# Mutating a nanobody against a Pontibacter DUF4430 protein

The target is a DUF4430 domain-containing protein from Pontibacter, and the sequence may cover just one domain of it.

Target sequence: MNKSKSIILALTLAVTALFSFKQYEQAASKETMTVIVSNRGGNMLVNISIAGDSSSFIQKRVKAENEHDYSGALQIIKAHQDKGWQIKNSSYTTSIEPDSDQDYYLYFLLEK

The binder is a 122-residue nanobody (VHH).

Starting sequence: QVQLQESGGGLVQAGGSLRLSCAVSGSVFRILRMGWYRQAPGKQREFVASILMNGVKMYRDSVKGRFTISRDNAKNTVYLQMNSLKPEDTAVYYCNALIRLSKDSDNYYEYWGQGTQVTVSS

Predicted starting complex, target first:
């Protein structure tokens, strides 16, 4: 095998290995985050968990001017979007407490 | 003390079906979200499906149309009906829940089960 053919073969094998490695990394590195914003009369908690890390759960209390002020919670979600997370689905739900105001929950499924 | 216990795993041939169950025991006030995750050997744990207390469901794309999540709020139990199983569905399946322990607490806690093995042979 002459020098040119050996170089072309080596480059072809290296490119093939890099593509295979990249394909494996993307499949193995796809990650999901769940975010639930609980709003109990303006007491807002942001609950965050990452699927690949069972110790990742965190809960952040967010200051709000009133029970309609979601700006702090949305800033936390935006910070994750700025890091490459994409919102794949979102929903909301409510519950009625027998002895309290109605609670609101926002649910976000993010993927990166 | 709250515990999550999975059941229903096993060995099944490709194209077959299994139904997983996960029961939450202990004193809880409200379970906001229940879900299923899975981890194959040498791979990272990945999201499979989740269900909110109002019945809204979310799925990983690769299982949508084959898997169905449901919950029985009276029994604090979540189910995963797995149809058209493929060898790549082989994994330990973990139950997960986000739980409020009492009406007197604002805090939520995330709980995990110990997992149940699902093996899909070709």
């Amino acid at each position: 095998m002459n020098k040119s053919k050996s170089i072309i073969l080596a480059l072809t094998l290296a490119v093939t290995a890099l593509f295979s490695f990249k394909q494996y990394e993307q499949a193995a590195s796809k990650e999901t985050m769940t975010v639930i914003v609980s709003n109990r009369g303006g007491n807002m908690l942001v609950n965050i968990s990452i699927a690949g890390d069972s110790s990742s759960f965190i809960q952040k209390r967010v200051k709000a001017e009133n029970e309609h002020d979601y700006s702090g919670a949305l800033q936390i979600i935006k910070a994750h979007q700025d890091k490459g997370w994409q919102i794949k689905n979102s929903s909301y739900t409510t519950s009625i407490e027998p002895d309290s105001d109605q609670d609101y929950y926002l649910y976000f499924l993010l993927e990166k | 003390q709250v515990q999550l216990q999975e059941s229903g795993g096993g060995l099944v041939q490709a194209g077959g079906s299994l139904r997983l169950s996960c029961a939450v025991s202990g004193s809880v006030f409200r379970i906001l979200r229940m879900g299923w995750y899975r981890q194959a050997p040498g791979k990272q744990r990945e999201f499979v499906a989740s269900i909110l207390m109002n019945g809204v469901k979310m799925y990983r794309d690769s299982v949508k149309g084959r898997f169905t999540i449901s919950r029985d709020n009276a029994k604090n139990t979540v189910y995963l009906q797995m149809n058209s199983l493929k060898p790549e569905d082989t994994a330990v399946y973990y139950c997960n829940a986000l739980i409020r322990l009492s009406k007197d607490s604002d805090n939520y806690y995330e709980y995990w089960g110990q997992g149940t093995q699902v093996t899909v042979s070709s």

Residues are numbered sequentially along each chain, without an antibody numbering scheme. The site spans several target strands, bearing Ile36, Arg40, Tyr105 and Tyr107, and nearby loops bearing Phe57, Glu97 and Asp103. All structures and outcomes here are computed, and none has been confirmed by experiment. Each candidate is compared with the parent sequence, the best design up to that point.

## R33N

Is binding to the target preserved in the R33N candidate?

Prediction: Preserved and improved. In CDR1, Arg33 hydrogen-bonds to target Thr34 and rests against Ile36 and Tyr107. Asn keeps only the Ile36 contact, so the gain may come from removing a long, charged side chain from a largely hydrophobic patch. R33N enters the parent sequence.

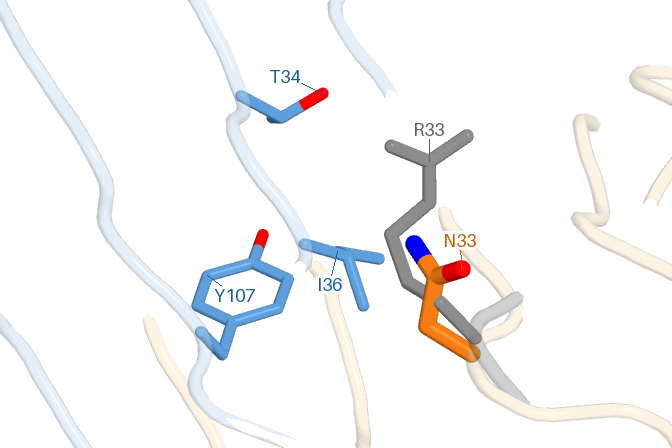
R33N is shown near target Thr34, Ile36 and Tyr107, with the old side chain gray, the new one orange and target residues blue. Here and below, any dashes link polar atoms that lie close in one sampled model; the text goes by what most predictions agree on, which may be fewer bonds.

## R100Q

If R100Q goes into the binder, is the complex more or less stable?

Prediction: Less stable. Arg100 in CDR3 forms a salt bridge with target Asp103, despite lying near the like-charged Arg40. Gln gives up the bridge and only grazes Arg40. The ion pair may outweigh the repulsion, at least in this parent sequence. Arg stays.

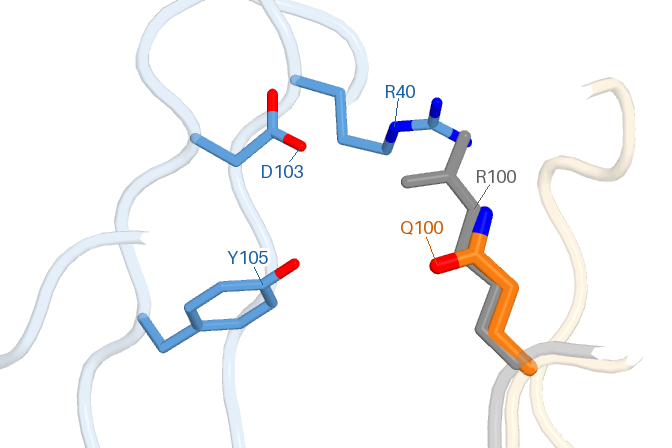
R100Q is shown with target Arg40, Asp103 and Tyr105.

## E110D

Should I worry about what E110D does to binding?

Prediction: Yes, binding worsens. Glu110 in CDR3 hydrogen-bonds to target Ser49 and lies against Phe57. Asp, one carbon shorter, retains only the Phe57 contact, which probably leaves an unpartnered charge beside an aromatic ring. The mutation is dropped.

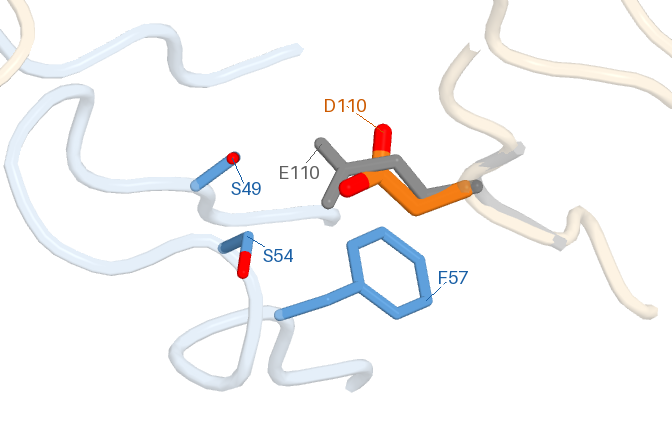
E110D is shown with target Ser49, Ser54 and Phe57.

## L32I + M58F

A quick check on L32I + M58F: gain, loss or wash?

Prediction: Gain. At CDR1 position 32, Ile touches target Tyr105 just as Leu does. In CDR2, Met58 spreads over target Asn89, Ser90, Tyr107 and Leu109, whereas Phe meets only Asn89 in this model. The contacts do not explain the improvement, and neither mutation can claim it alone. Both are carried forward.

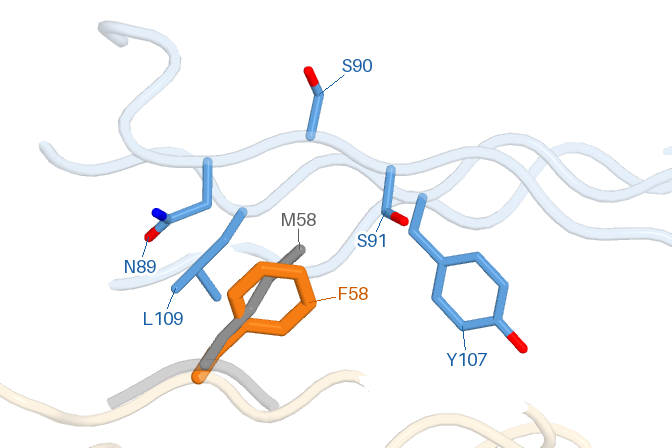
M58F is shown with target Asn89, Ser90, Ser91, Tyr107 and Leu109.

## N33E

Does N33E improve, impair or maintain binding?

Prediction: It likely impairs binding severely. Binder Asn33 sits against target Ile36 and Tyr107, and with Glu the complex can no longer be modelled reliably. A carboxylate is plausibly costly to bury here, and since Asn also beats Arg, the position seems to prefer a small, neutral residue. Asn remains.

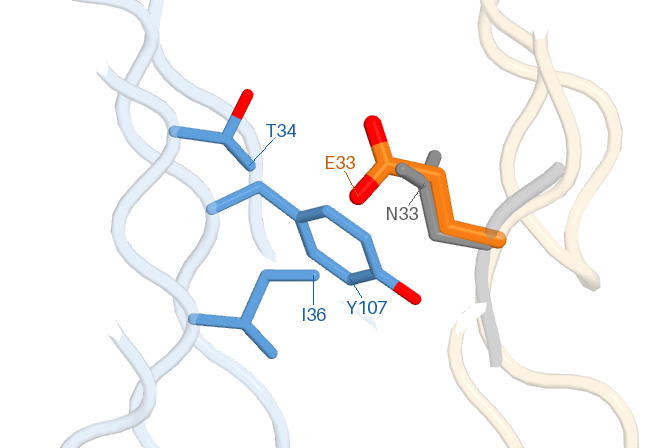
N33E is laid onto the earlier design's pose, beside target Thr34, Ile36 and Tyr107.

## I32L + L52I

Does the I32L + L52I candidate preserve binding?

Prediction: Yes, essentially. Binder position 32 still touches target Tyr105, and CDR2 position 52 still touches Tyr107. These rings appear to accept either isomer. The result also hints that M58F supplies the earlier gain, though the added L52I prevents a clean comparison. The parent sequence stands.

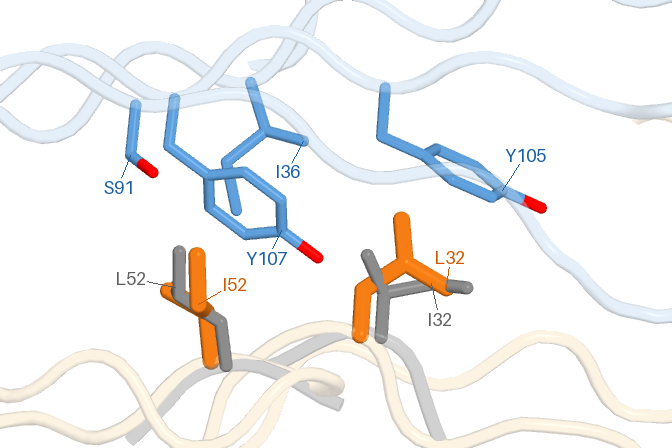
I32L + L52I is shown with target Ile36, Ser91, Tyr105 and Tyr107.

## M53I + Y108I

With M53I + Y108I, is the complex more or less stable?

Prediction: Less stable. Met53 in CDR2 contacts target Ser95 and Tyr105, while Ile merely brushes Thr93. Tyr108 in CDR3 lies against target Ser38, Leu45 and Tyr105 and hydrogen-bonds to the last. Ile trades these for contact with Asn47, keeping the backbone bond to Gln59. Lost coverage of Tyr105 or the missing polar group could be responsible. Neither mutation is kept.

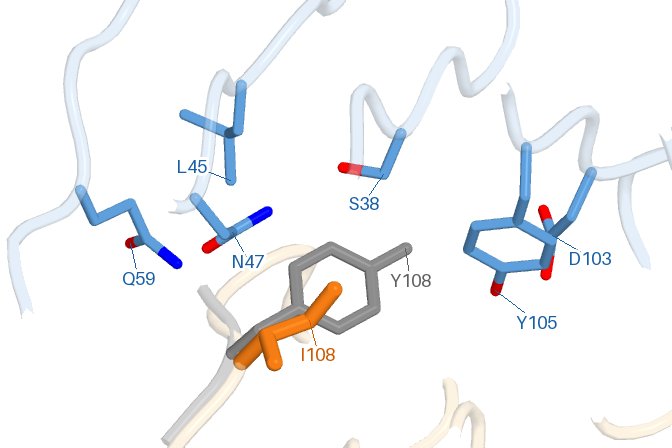
Y108I is shown with target Ser38, Leu45, Asn47, Gln59, Asp103 and Tyr105.

## N54Q + D106Q

Is N54Q + D106Q cause for concern?

Prediction: No, it seems to leave binding alone. In CDR2, Asn54 hydrogen-bonds to target Thr93, while the longer Gln leans on Ile96 instead. In CDR3, replacing Asp106 removes a salt bridge to target Arg40 and leaves only glancing contacts. Neither polar interaction looks essential, and the parent sequence is unchanged.

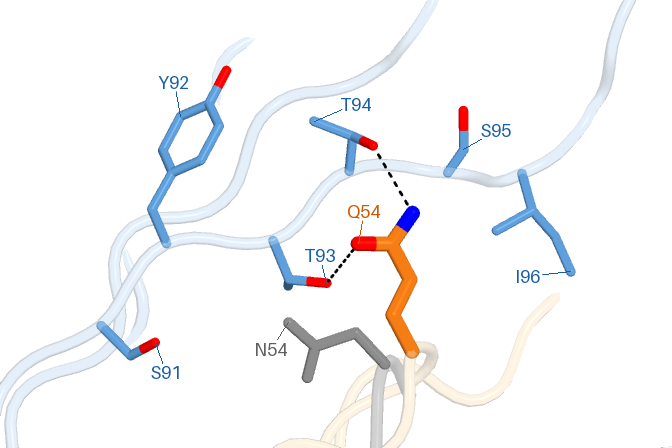
N54Q is shown along the target stretch from Ser91 to Ile96.

## F29Y + R30K

Is F29Y + R30K a gain, a loss or a wash?

Prediction: A wash. CDR1 position 29 only skims the target loop around Asp101, with either ring. Lys30 reproduces Arg30's hydrogen bond to target Ser95 and its salt bridge with Asp103, suggesting that either positive side chain serves. Neither mutation is adopted.

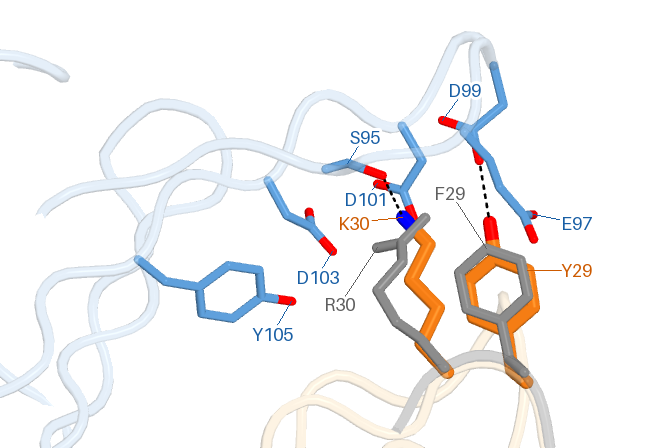
F29Y + R30K is shown with target Ser95, Glu97, Asp99, Asp101, Asp103 and Tyr105.

## Y108E + E110L

Is Y108E + E110L expected to improve, impair or maintain binding?

Prediction: It likely improves binding. Binder Glu108 gives up the tyrosine's packing and its bond to target Tyr105, but hydrogen-bonds to Ser38 and Asn47 and keeps the backbone bond to Gln59. Binder Leu110 loses the bond to target Ser49 while staying against Phe57. The pair plausibly sorts the chemistry better, placing an acid among polar groups and a hydrocarbon on an aromatic ring. Their separate shares are unknown, and both join the parent sequence.

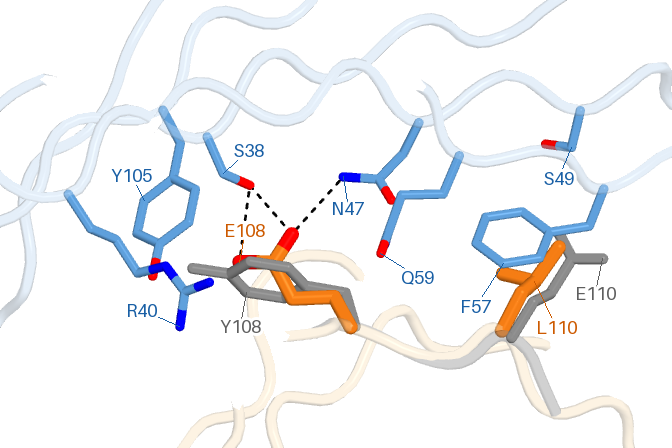
Y108E + E110L is shown with target Ser38, Arg40, Asn47, Ser49, Phe57, Gln59 and Tyr105.

## I32H + Y109R

Is binding preserved with I32H + Y109R?

Prediction: No, it is reduced. Binder His32 still meets target Tyr105, and CDR3 position 109 hardly reaches Phe57 as either Tyr or Arg. Nearby, binder Arg30 loses its packing on Tyr105, and Leu52 and Met53 slip off Thr93. The more polar His may unsettle this cluster, but Arg109 could also be responsible. Both are discarded.

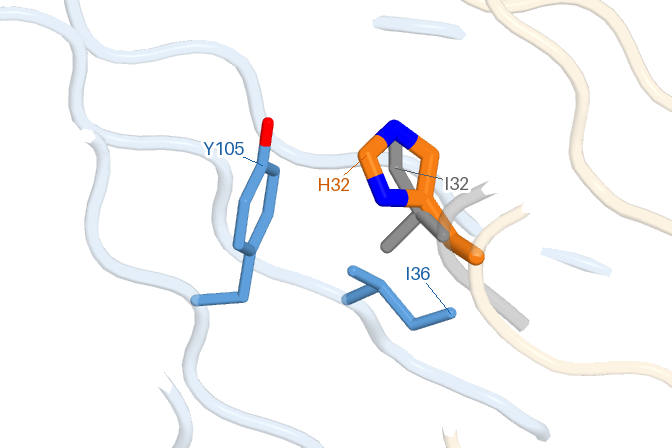
I32H is shown with target Ile36 and Tyr105.

## M53E + L110F

Does M53E + L110F make the complex more or less stable?

Prediction: Less stable. Binder Met53 covers target Thr93 and Tyr105, whereas Glu shifts to Ser95 and Ile96, close to the negative Glu97. Binder Phe110 keeps the Phe57 contact and adds Ser49. Repulsion and lost packing at position 53 are the likelier cause, though the larger ring is not tested alone. Met and Leu stay.

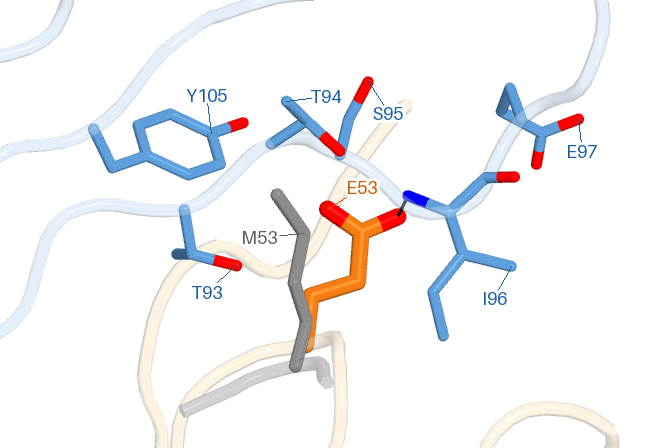
M53E is shown with target residues Thr93 to Glu97 and Tyr105.

## L98R

Should I be worried about L98R?

Prediction: Yes, binding weakens. Leu98 in CDR3 nestles against target Ile36, Asn47 and Phe57. Arg keeps these contacts and adds hydrogen bonds to Ser49 and the Asn47 backbone. Those bonds probably fail to repay the cost of burying a charge between hydrophobic side chains. Leu is retained.

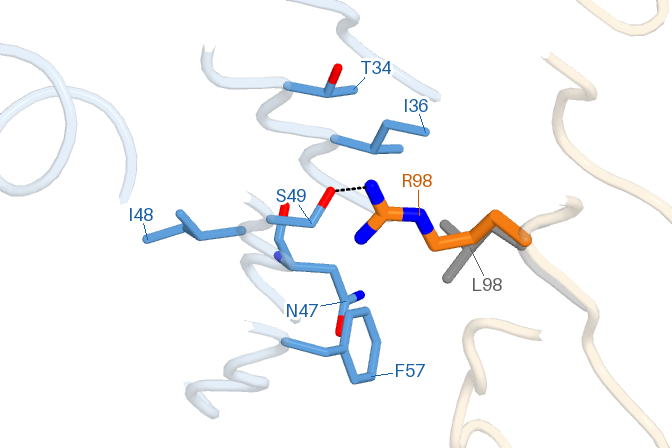
L98R is shown with target Thr34, Ile36, Asn47, Ile48, Ser49 and Phe57.

## L52P + L98T

What about L52P + L98T: gain, loss or wash?

Prediction: Loss. Binder Pro52 holds on to target Tyr107 but lacks the leucine's contact with Thr93. Binder Thr98 reaches Ile36 but no longer Asn47 or Phe57. Both smaller residues cover less surface, and proline may also strain the backbone, so either could contribute. Neither is carried forward.

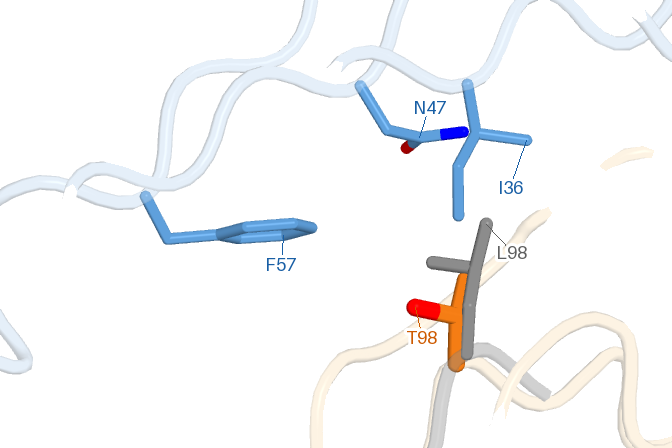
L98T is shown with target Ile36, Asn47 and Phe57.

## N54G + D106E

Does N54G + D106E improve, impair or maintain binding?

Prediction: It likely maintains binding. Binder Asn54 hydrogen-bonds to target Thr93 and the Tyr92 backbone, and Gly still reaches Thr93 through its own backbone. Binder Asp106 makes backbone bonds to target Arg40 and Arg61, of which Glu keeps the latter. Side-chain identity again seems unimportant here, and the parent sequence stands.

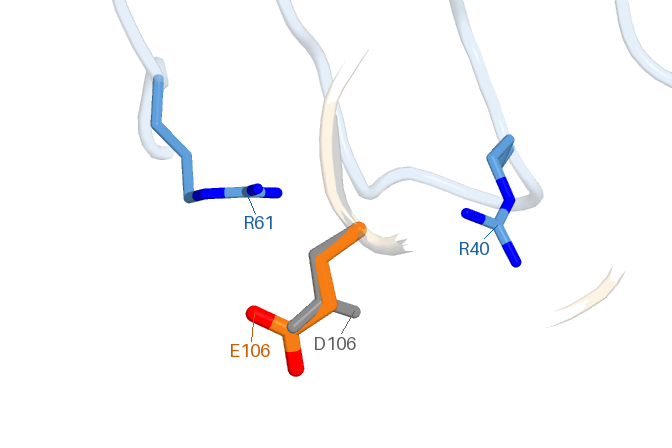
D106E is shown with target Arg40 and Arg61.

## F58L + L110E

Does binding hold up in the F58L + L110E candidate?

Prediction: No, it is reduced. Binder Phe58 now spans target Asn89, Ser91 and Tyr107, and Leu loses Ser91. Binder Glu110 restores the hydrogen bond to target Ser49 and still touches Phe57. The result fits a preference for a ring at 58, an aliphatic residue at 110, or both. The candidate is set aside.

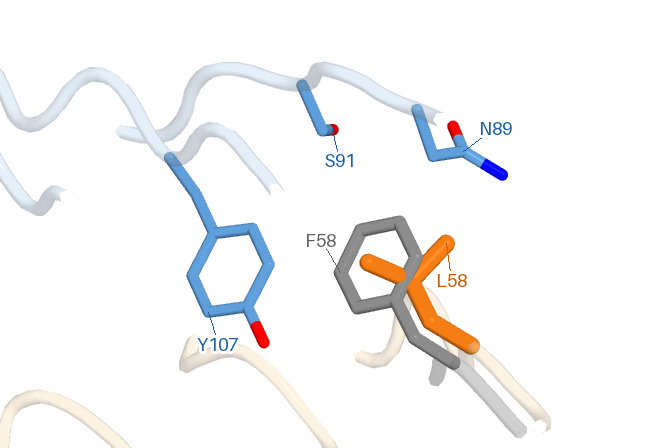
F58L is shown with target Asn89, Ser91 and Tyr107.

## N54S + R100N

If N54S + R100N goes in, is the complex more or less stable?

Prediction: About equally stable. Binder Ser54 keeps a hydrogen bond to target Thr93. Binder Asn100 loses the salt bridge to target Asp103 but also escapes the repulsion from Arg40. Unlike R100Q, this carries no clear penalty, so the bridge's value may depend on the replacement or the surrounding sequence. Neither mutation is adopted.

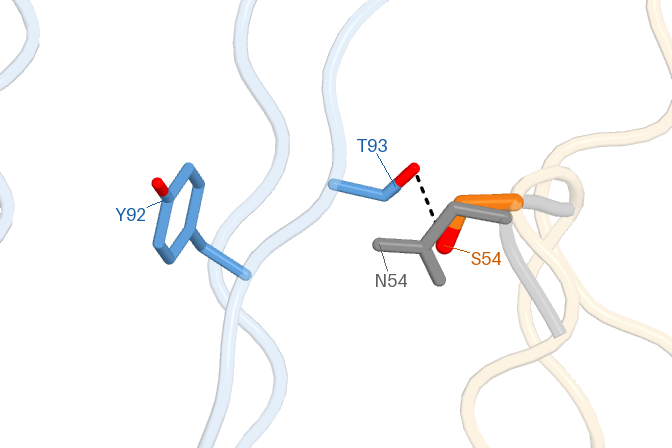
N54S is shown with target Tyr92 and Thr93.

## N107Y

Is there reason to worry about N107Y?

Prediction: No, binding seems unaffected. Asn107 in CDR3 touches target Gln59 and hydrogen-bonds to Arg61. Tyr keeps only the Gln59 contact, suggesting that the hydrogen bond is dispensable and that there is room for a ring. The parent sequence keeps Asn.

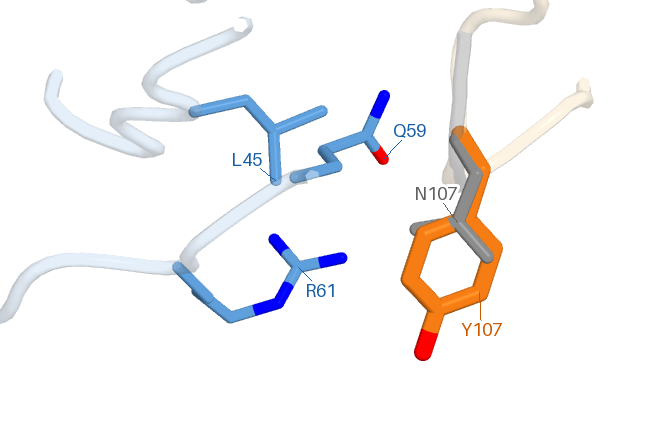
N107Y is shown with target Leu45, Gln59 and Arg61.

## E108R

A quick check on E108R: gain, loss or wash?

Prediction: A large loss. Binder Glu108 hydrogen-bonds to target Ser38 and Asn47. Arg loses the Asn47 bond, though it packs against Leu45, Asn47 and Gln59 and forms a salt bridge with Asp103. The added contacts do not explain the drop. One possibility is that a positive charge sits poorly near target Arg40, which Glu108 pairs with in some candidates. Glu stays.

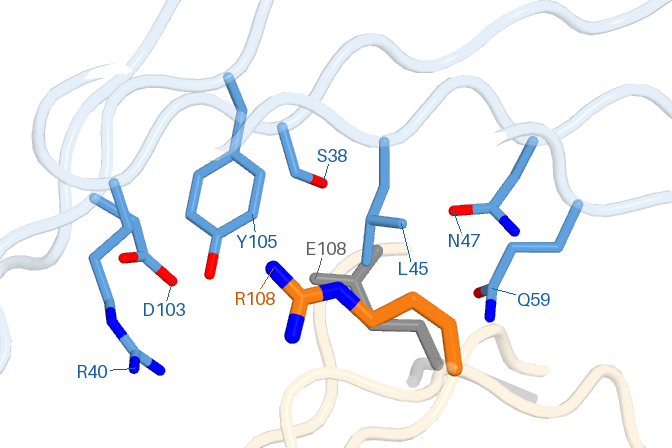
E108R is shown with target Ser38, Arg40, Leu45, Asn47, Gln59, Asp103 and Tyr105.

## The resulting design

Which design comes out on top?

The best carries L32I + R33N + M58F + Y108E + E110L. It is predicted to bind far better than the starting nanobody, and its interface is modelled with confidence.

Final sequence: QVQLQESGGGLVQAGGSLRLSCAVSGSVFRIINMGWYRQAPGKQREFVASILMNGVKFYRDSVKGRFTISRDNAKNTVYLQMNSLKPEDTAVYYCNALIRLSKDSDNEYLYWGQGTQVTVSS

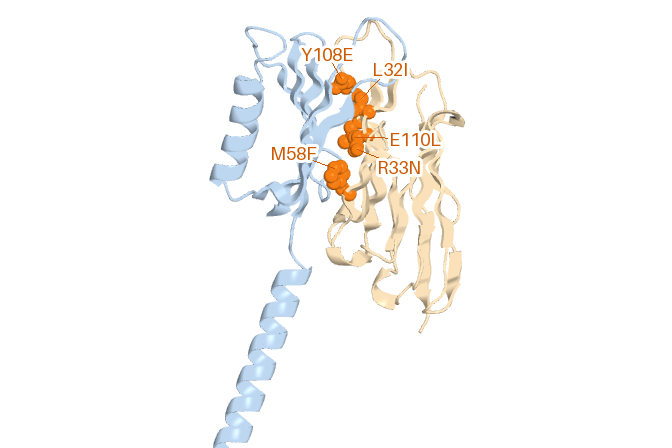
The final complex is shown with the target pale blue, the binder pale orange and the side chains that differ from the start as orange spheres.

## What the target wants

What do the predictions favor in a binder?

They favor hydrophobic cover for the target's exposed rings and Ile36. Binder Ile32 and Met53 meet Tyr105, Leu52 and Phe58 meet Tyr107, Leu98 spans Ile36 and Phe57, and Leu110 also rests on Phe57. Most of these preferences come from paired mutations, so individual contributions are uncertain.

The clearest polar preferences are a small, neutral Asn at binder position 33 and a Glu at 108 that can hydrogen-bond to target Ser38 and Asn47. Arg or Lys at binder position 30 suits target Asp103, while the case for Arg100 is mixed. Binder positions 29, 54, 106 and 107 tolerate the substitutions tried.

Above all, the predictions argue against Glu at binder position 33 and Arg at 108. They also disfavor Arg at 98, Asp at 110 and, less certainly, an acid at 53 near target Glu97. On this surface, an extra hydrogen bond or salt bridge appears not to compensate for a misplaced charge.